Scientist: The target is a bacterial coiled-coil domain-containing protein, possibly one domain of a longer chain: MDKRTEFVEKLSAQMVEWDVQIEQLRDKAEASSAEEKFDYAQTIDALQLKRDQAAKKLQGIAMASEDEWKDMKDGAEQIWSEVKTFFRETIVKTQ
The binder is a nanobody, numbered straight along its chain, and it starts as: QVQLQESGGGLVQAGGSLRLSCAASGNIFGTLSVGWYRQAPGKEREFVAAITLSGRIFYADSVKGRFTISRDNAKNTVYLQMNSLKPEDTAVYYCASYFGKYWGQGTQVTVSS

Predicted structure:
Amino acid sequence: MDKRTEFVEKLSAQMVEWDVQIEQLRDKAEASSAEEKFDYAQTIDALQLKRDQAAKKLQGIAMASEDEWKDMKDGAEQIWSEVKTFFRETIVKTQ
Amino acid sequence: QVQLQESGGGLVQAGGSLRLSCAASGNIFGTLSVGWYRQAPGKEREFVAAITLSGRIFYADSVKGRFTISRDNAKNTVYLQMNSLKPEDTAVYYCASYFGKYWGQGTQVTVSS
Repeated sequence: MDKRTEFVEKLSAQMVEWDVQIEQLRDKAEASSAEEKFDYAQTIDALQLKRDQAAKKLQGIAMASEDEWKDMKDGAEQIWSEVKTFFRETIVKTQ
Repeated sequence: QVQLQESGGGLVQAGGSLRLSCAASGNIFGTLSVGWYRQAPGKEREFVAAITLSGRIFYADSVKGRFTISRDNAKNTVYLQMNSLKPEDTAVYYCASYFGKYWGQGTQVTVSS
């Protein structure tokens, strides 16, 4: 498996974990009061925006030339680190 | 920093209507998410209605069918249309944004019988 494919698979696996976390919040919101549903919905919107930012970056790497994707790698790792931290902190505050 | 300003409150007879506005200014990023709350003297603040970034809308049971929330993104303003007003709707109405970080000053709504 080449280096780009390995990198994309690693990042994609983290995005799947984020999608599961978002769906868990959607499930919790269904049993909640209107005010609590609003609180969950605001949290989900924030997480979704970060997840979509990461998805756009990953798509760029998958479509880039061999030289371009290597230049993008450090930036993508930084974005993933930031999004991972955002999810962790936001999920903790919501629970 | 974001500032929120409510307007549109006043005195109205039961069965009447009012439209509240929540105008946002300052460092606004993207679409405005707003919750409306109200507090009558001697009572706890209660949730009324809200609209999220993605456009989902929530109403407290006590106002559902009578109140309508809407948003004008170009003006960074959220509206609360209040129809079929009752004396029990009498309260100071507040808007809040950014997970309750920013609140408006409140606008008085008084519904006479």
Which surface does it sit on?

Colleague: A helical face of the target running from Ala34 to Leu49, with Thr90, Lys93 and Thr94 close by. It mixes greasy residues such as Phe38 and Ala41 with acidic ones, Glu35, Asp39 and Asp45. In the starting model, binder Phe47, Ala50 and Phe58 gather around target Phe38. Thr52, Leu53 and Ser54 hydrogen-bond to Asp45, and Phe99 covers Gln42 and Thr43. Every structure and outcome here is computed, from a structure prediction model's interface scores, and none is measured.

Scientist: Take three CDR2 edits together: Ala50→Leu, Ser54→Leu and Phe58→Lys. How does this variant bind compared with the starting design?

Colleague: Much more weakly, by prediction, so the start remains the current lead. Ala50 rests on Phe38, Ser54 hydrogen-bonds to Asp45, and Phe58 lies against Lys37, Phe38 and Ala41. The variant's placement is too uncertain to read new contacts. One likely problem is that Lys58 puts positive charge near the target's own Lys37, though the three edits can't be separated.

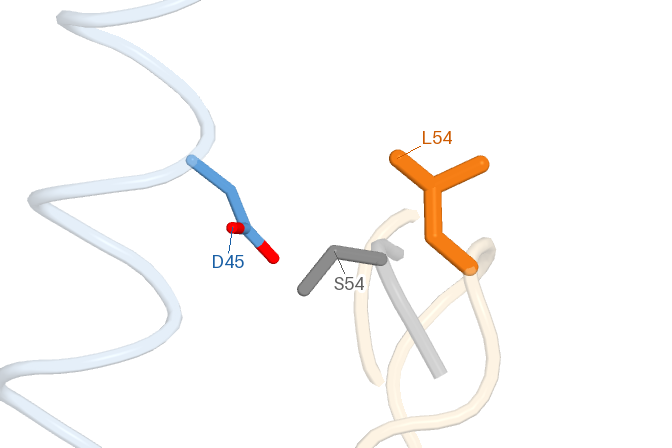
Ser54→Leu laid onto the earlier design's pose, with target Asp45; the old side chain is gray, the new one orange and the target blue. Only one of the repeated predictions is pictured each time, with dashes for its possible hydrogen bonds; only those that persist from model to model count as bonds in the text.

Scientist: Thr52→Ile with Tyr59→His, both in CDR2: good or bad for binding?

Colleague: Bad, and the predicted loss is large; the lead stays put. Thr52 touches Phe38 and hydrogen-bonds to Asp45, while Tyr59 only grazes Ala34. The model can't place this variant reliably. Isoleucine can't keep the side-chain hydrogen bond, but it should suit Phe38, so the contacts leave the cause open.

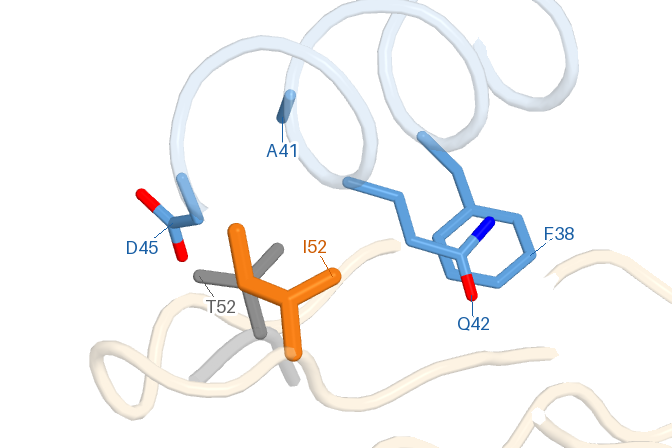
Thr52→Ile, with target Phe38, Ala41, Gln42 and Asp45.

Scientist: Next, Ser54→Ala and Phe58→Tyr in CDR2, plus Phe99→Tyr in CDR3. Does this variant make the association less stable?

Colleague: Yes, less stable by prediction, a plain loss rather than a collapse, and the lead is unchanged. Tyr58 keeps all of Phe58's contacts. Tyr99 still covers Gln42 and Thr43 and even adds hydrogen bonds to Gln42. Ala54 keeps its backbone hydrogen bond to Asp45 but loses the one from the serine side chain. That loss may be what costs, though the edits come as a set.

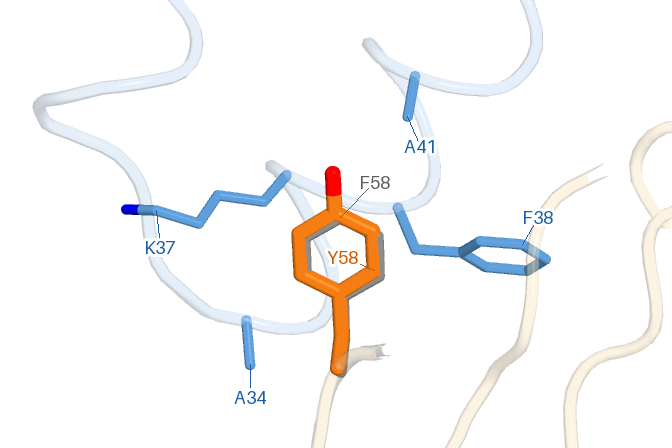
Phe58→Tyr, with target Ala34, Lys37, Phe38 and Ala41.

Scientist: Is it true that Gly35→Gln in CDR1 with Ser54→Tyr in CDR2 would leave binding unaffected?

Colleague: No, binding is predicted to drop sharply, and the current lead holds. Gly35 sits lightly by Phe38, and Ser54 makes its two hydrogen bonds to Asp45. No trustworthy pose emerges for the variant. Both new side chains are far larger than the old ones, so crowding is a reasonable guess.

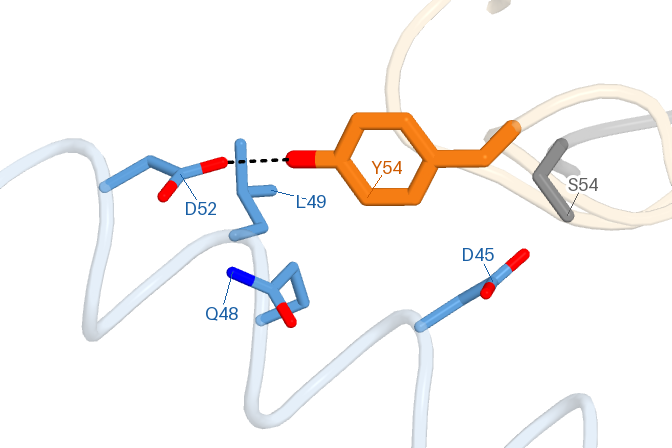
Ser54→Tyr, with target Asp45, Gln48, Leu49 and Asp52.

Scientist: Val34→Leu in CDR1 and Phe99→Gly in CDR3 come next. Is this variant expected to bind the target less well than the lead?

Colleague: Yes, the predicted binding is much weaker, and neither edit is kept. Val34 merely brushes Phe38, whereas Phe99 covers Gln42 and Thr43. The variant's pose is unreliable, but glycine has no side chain to replace that aromatic surface, which probably matters more than the modest change at 34.

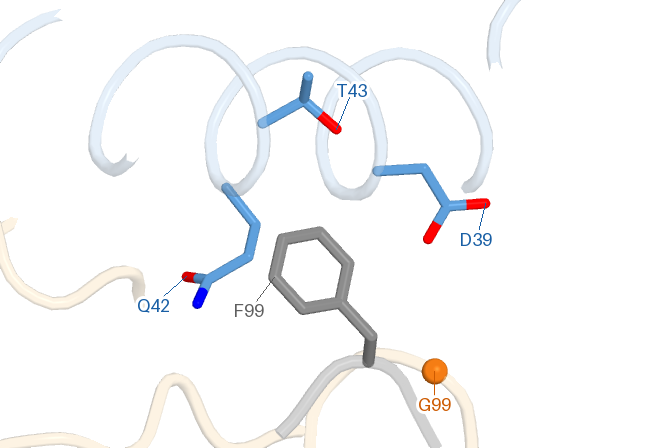
Phe99→Gly, with target Asp39, Gln42 and Thr43.

Scientist: Now Leu32→Ile in CDR1 with Phe99→Trp and Gly100→Arg in CDR3. How does it bind relative to the current lead?

Colleague: About equally well, by prediction, so the lead doesn't change. Position 32 has no steady contact before or after. Trp99 keeps Gln42 and Thr43, adds Ala46, and gains hydrogen bonds to Gln42 and Thr43. Arg100, where glycine touched nothing, forms salt bridges with Glu35 and Asp39. The contacts look richer, and they don't explain why the prediction stays level.

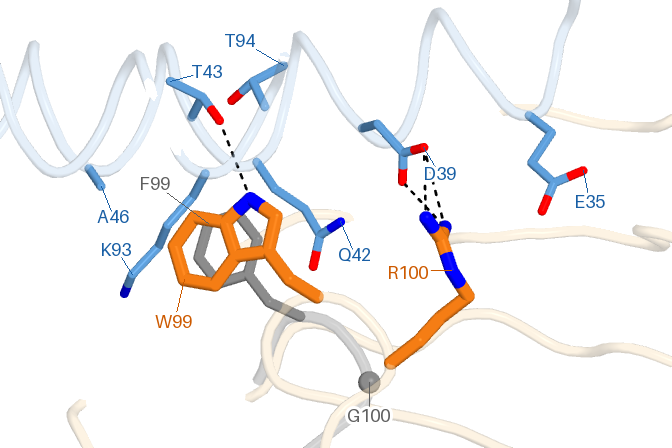
Phe99→Trp and Gly100→Arg, with target Glu35, Asp39, Gln42, Thr43, Ala46, Lys93 and Thr94.

Scientist: Keep Phe99→Trp and Gly100→Arg, leave Leu32 alone, and add Leu53→Trp in CDR2. Good or bad?

Colleague: Good: predicted binding improves, and this variant becomes the current lead. Trp53 still lies on Asp45 and Leu49 but gives up Leu53's backbone hydrogen bond. Trp99 now reaches Thr90 and Lys93 as well as Gln42 and Thr43, and Arg100 again pairs with Glu35 and Asp39. Wider aromatic cover plausibly helps. Trp53 is the new ingredient, but Leu32 differs from the previous variant too, so its credit is only suggestive.

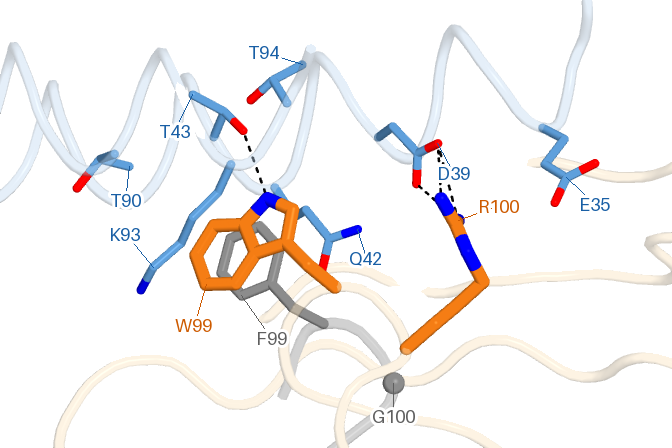
Phe99→Trp and Gly100→Arg, with target Glu35, Asp39, Gln42, Thr43, Thr90, Lys93 and Thr94.

Scientist: On that lead, try Val34→Thr in CDR1 and Tyr98→Asn in CDR3. Does the association become less stable?

Colleague: No, it is predicted to become more stable, and both edits carry forward. Their own contacts are slight: Thr34 brushes Phe38 as valine did, and Asn98 just reaches Gln42, where Tyr98 had no steady contact. Meanwhile Trp53 and Trp99 gain backbone hydrogen bonds, to Asp45 and Gln42. The benefit may therefore be indirect, through better-seated neighbours, and it can't be assigned to either edit.

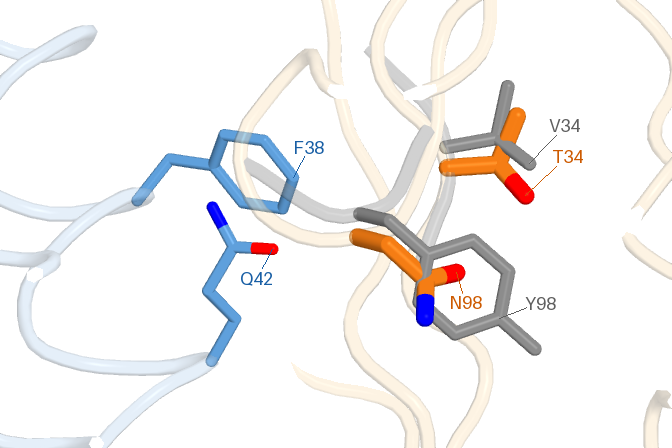
Val34→Thr and Tyr98→Asn, with target Phe38 and Gln42.

Scientist: Would Leu32→Ile in CDR1 and Thr52→Val in CDR2 leave binding unaffected?

Colleague: Yes, essentially unaffected by prediction, so the lead stays as it is. Residue 32 still finds no steady partner. Val52 loses threonine's hydrogen bond to Asp45, but keeps Phe38 and Ala41 and adds packing against Gln42 and Asp45. Extra nonpolar contact may offset the lost polar one.

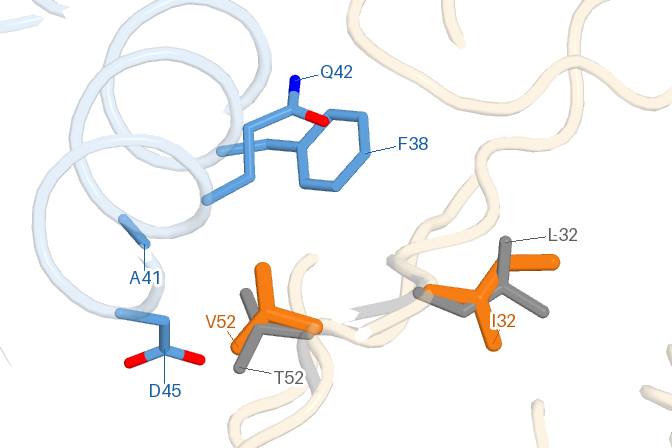
Thr52→Val and Leu32→Ile, with target Phe38, Ala41, Gln42 and Asp45.

Scientist: And the same pair with Gly30→Ser added in CDR1? Is that variant predicted to bind less well than the lead?

Colleague: No, comparable binding is anticipated, and again nothing is carried forward. Position 30 has no steady target contact as glycine or as serine, which fits its lack of effect. Val52 makes the same trade as before.

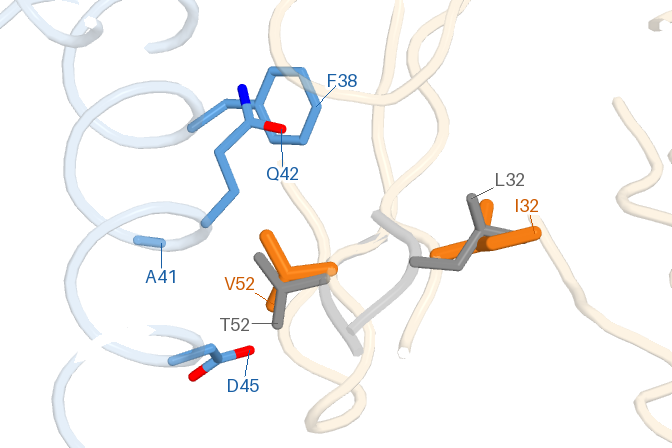
Thr52→Val and Leu32→Ile, with target Phe38, Ala41, Gln42 and Asp45.

Scientist: Consider Thr31→Lys in CDR1, Tyr59→Leu in CDR2 and Trp99→Ile in CDR3. How does this one compare?

Colleague: It is predicted to bind far more weakly, and the lead stands. Lys31 loses threonine's light touches on Asp45, Ala46 and Leu49, while Leu59 still grazes Ala34. Ile99 keeps Gln42 but gives up Thr43, Ala46, Thr90 and Lys93. Thr52 and Trp53 also lose their hydrogen bonds to Asp45. Isoleucine is simply smaller than tryptophan, which likely accounts for part of the damage.

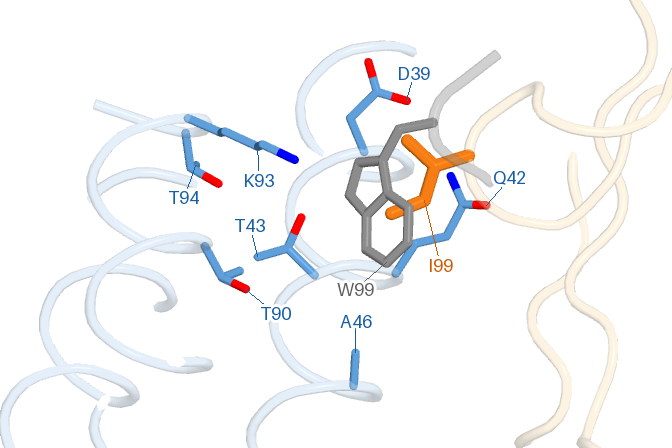
Trp99→Ile, with target Asp39, Gln42, Thr43, Ala46, Thr90, Lys93 and Thr94.

Scientist: Ala50→Leu with Thr52→Val, both in CDR2: good or bad?

Colleague: Bad, with a large predicted loss, so neither is kept. The model gives no dependable placement. Thr52→Val was harmless in the two earlier variants that carried it, so suspicion falls on Leu50, whose extra bulk may not fit where Ala50 meets Phe38.

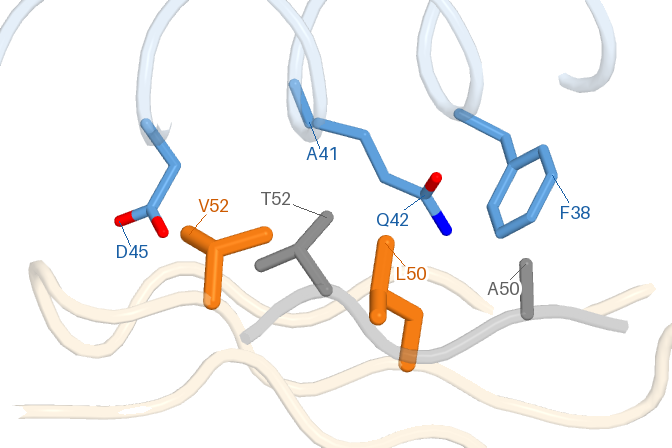
Thr52→Val and Ala50→Leu, with target Phe38, Ala41, Gln42 and Asp45.

Scientist: Return to Leu32→Ile and Thr52→Val, this time with Thr31→Ile beside them in CDR1. Is the complex less stable?

Colleague: No, more stable by prediction, and all three edits enter the current lead. The pair alone was neutral, so Ile31 makes the difference in this setting. Yet Ile31 has no steady contact itself. Instead Ile32 now packs against Asp45 and Ala46, and Ser33 gains a hydrogen bond to Gln42. Ile31 may help the loop settle, though the contacts can't prove it.

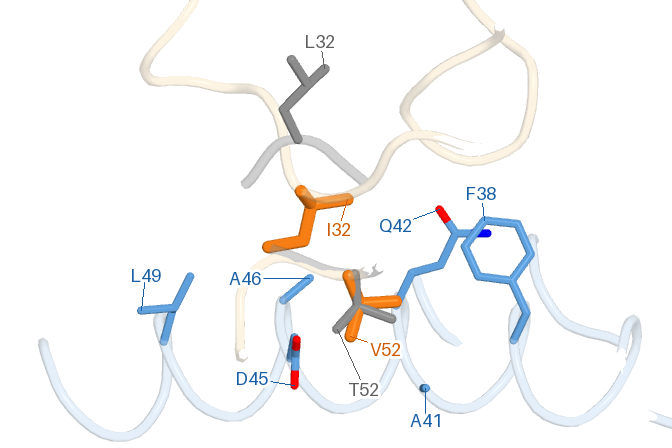
Thr52→Val and Leu32→Ile, with target Phe38, Ala41, Gln42, Asp45, Ala46 and Leu49.

Scientist: From there, Ile32→Ala in CDR1, Trp53→Arg in CDR2 and Trp99→Arg in CDR3. Is binding unaffected?

Colleague: No, binding is predicted to drop heavily, and the lead is untouched. Ala32 loses Asp45 and Ala46. Arg53 keeps Leu49 but not the backbone hydrogen bond to Asp45. Arg99 holds Gln42 and Thr43 but loses Ala46, Thr90 and Lys93. Trading two broad aromatic side chains for charged ones probably hurts, with no way to rank the three edits.

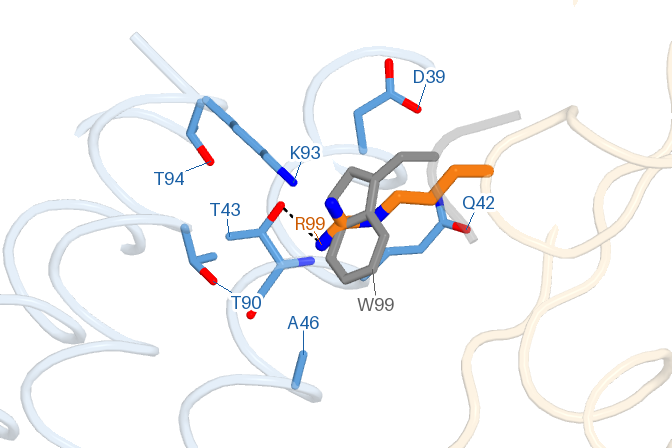
Trp99→Arg, with target Asp39, Gln42, Thr43, Ala46, Thr90, Lys93 and Thr94.

Scientist: Trp53→Val in CDR2 and Trp99→Asp in CDR3: is this variant expected to fall short of the lead?

Colleague: Yes, it is predicted to bind far more weakly, and the lead remains. Val53 only skims Asp45. Asp99 loses all of Trp99's contacts and lies near Asp39, so two negative charges probably repel. Ile32 lets go of Asp45 and Ala46 as well, and a new salt bridge from Arg100 to Glu35 doesn't make up for it.

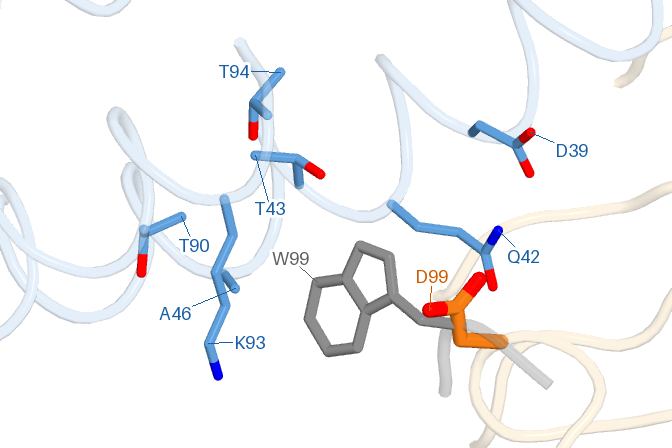
Trp99→Asp, with target Asp39, Gln42, Thr43, Ala46, Thr90, Lys93 and Thr94.

Scientist: What about Ile32→Leu in CDR1 with Phe58→Gln and Tyr59→Arg in CDR2?

Colleague: This variant is predicted to bind much more weakly than the lead, so none of it is adopted. Leu32 loses Asp45 and Ala46, though neighbouring Ile31 picks up Ala46 and Leu49. Gln58 keeps Lys37 and Phe38 but drops Ala41, and Arg59 still grazes Ala34. Replacing an aromatic ring with a polar chain beside Phe38 is a plausible cost, shared with the other edits.

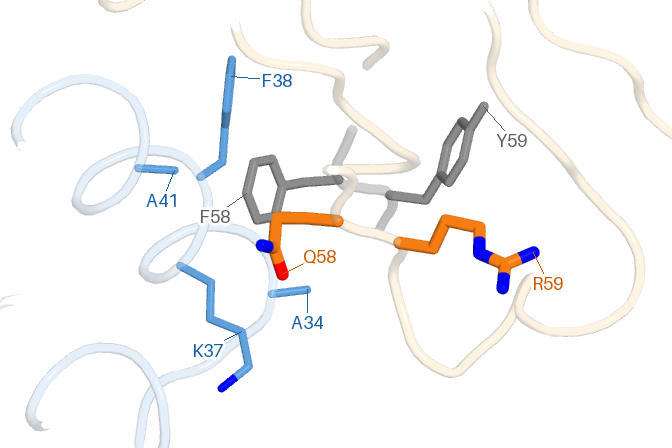
Phe58→Gln and Tyr59→Arg, with target Ala34, Lys37, Phe38 and Ala41.

Scientist: So which design is best overall?

Colleague: The one that brought in Ile31, Ile32 and Val52, on top of Thr34, Trp53, Asn98, Trp99 and Arg100. It is predicted to bind far better than the start: QVQLQESGGGLVQAGGSLRLSCAASGNIFGIISTGWYRQAPGKEREFVAAIVWSGRIFYADSVKGRFTISRDNAKNTVYLQMNSLKPEDTAVYYCASNWRKYWGQGTQVTVSS

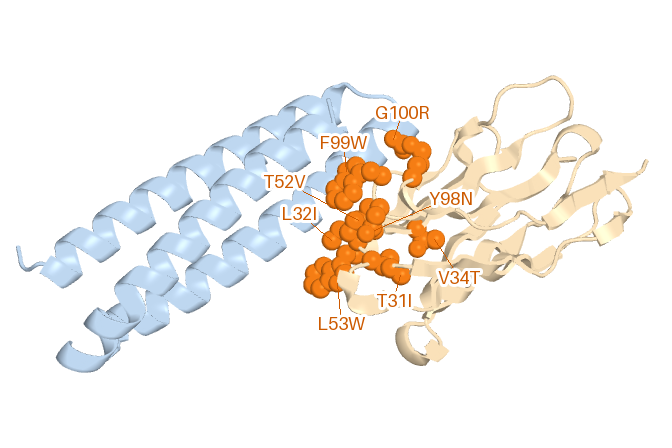
The whole final complex, target pale blue and binder pale orange, with side chains that differ from the start as orange spheres.

Scientist: What does this target want from a binder?

Colleague: The predictions favor a broad aromatic at 99, where tryptophan spans Gln42 to Lys93; every variant with glycine, isoleucine, arginine or aspartate there fell badly, always alongside other edits. Tryptophan also looks favorable at 53, over Leu49 and beside Asp45. Around Phe38, they favor Phe47, which was never varied, a small Ala50 and an aromatic at 58. Position 52 accepts threonine or valine.

For polar contacts, keep Ser54 for Asp45, since alanine, leucine and tyrosine all appear in losing variants. Arg100 suits acidic Glu35 and Asp39, though its own share is unproven. Isoleucine at 31 has the clearest individual support, given Ile32 and Val52.

What to avoid is bulk at 50, negative charge at 99 near Asp39, and positive charge at 58 near Lys37. These remain inferences from models, and whether the design really binds is unknown.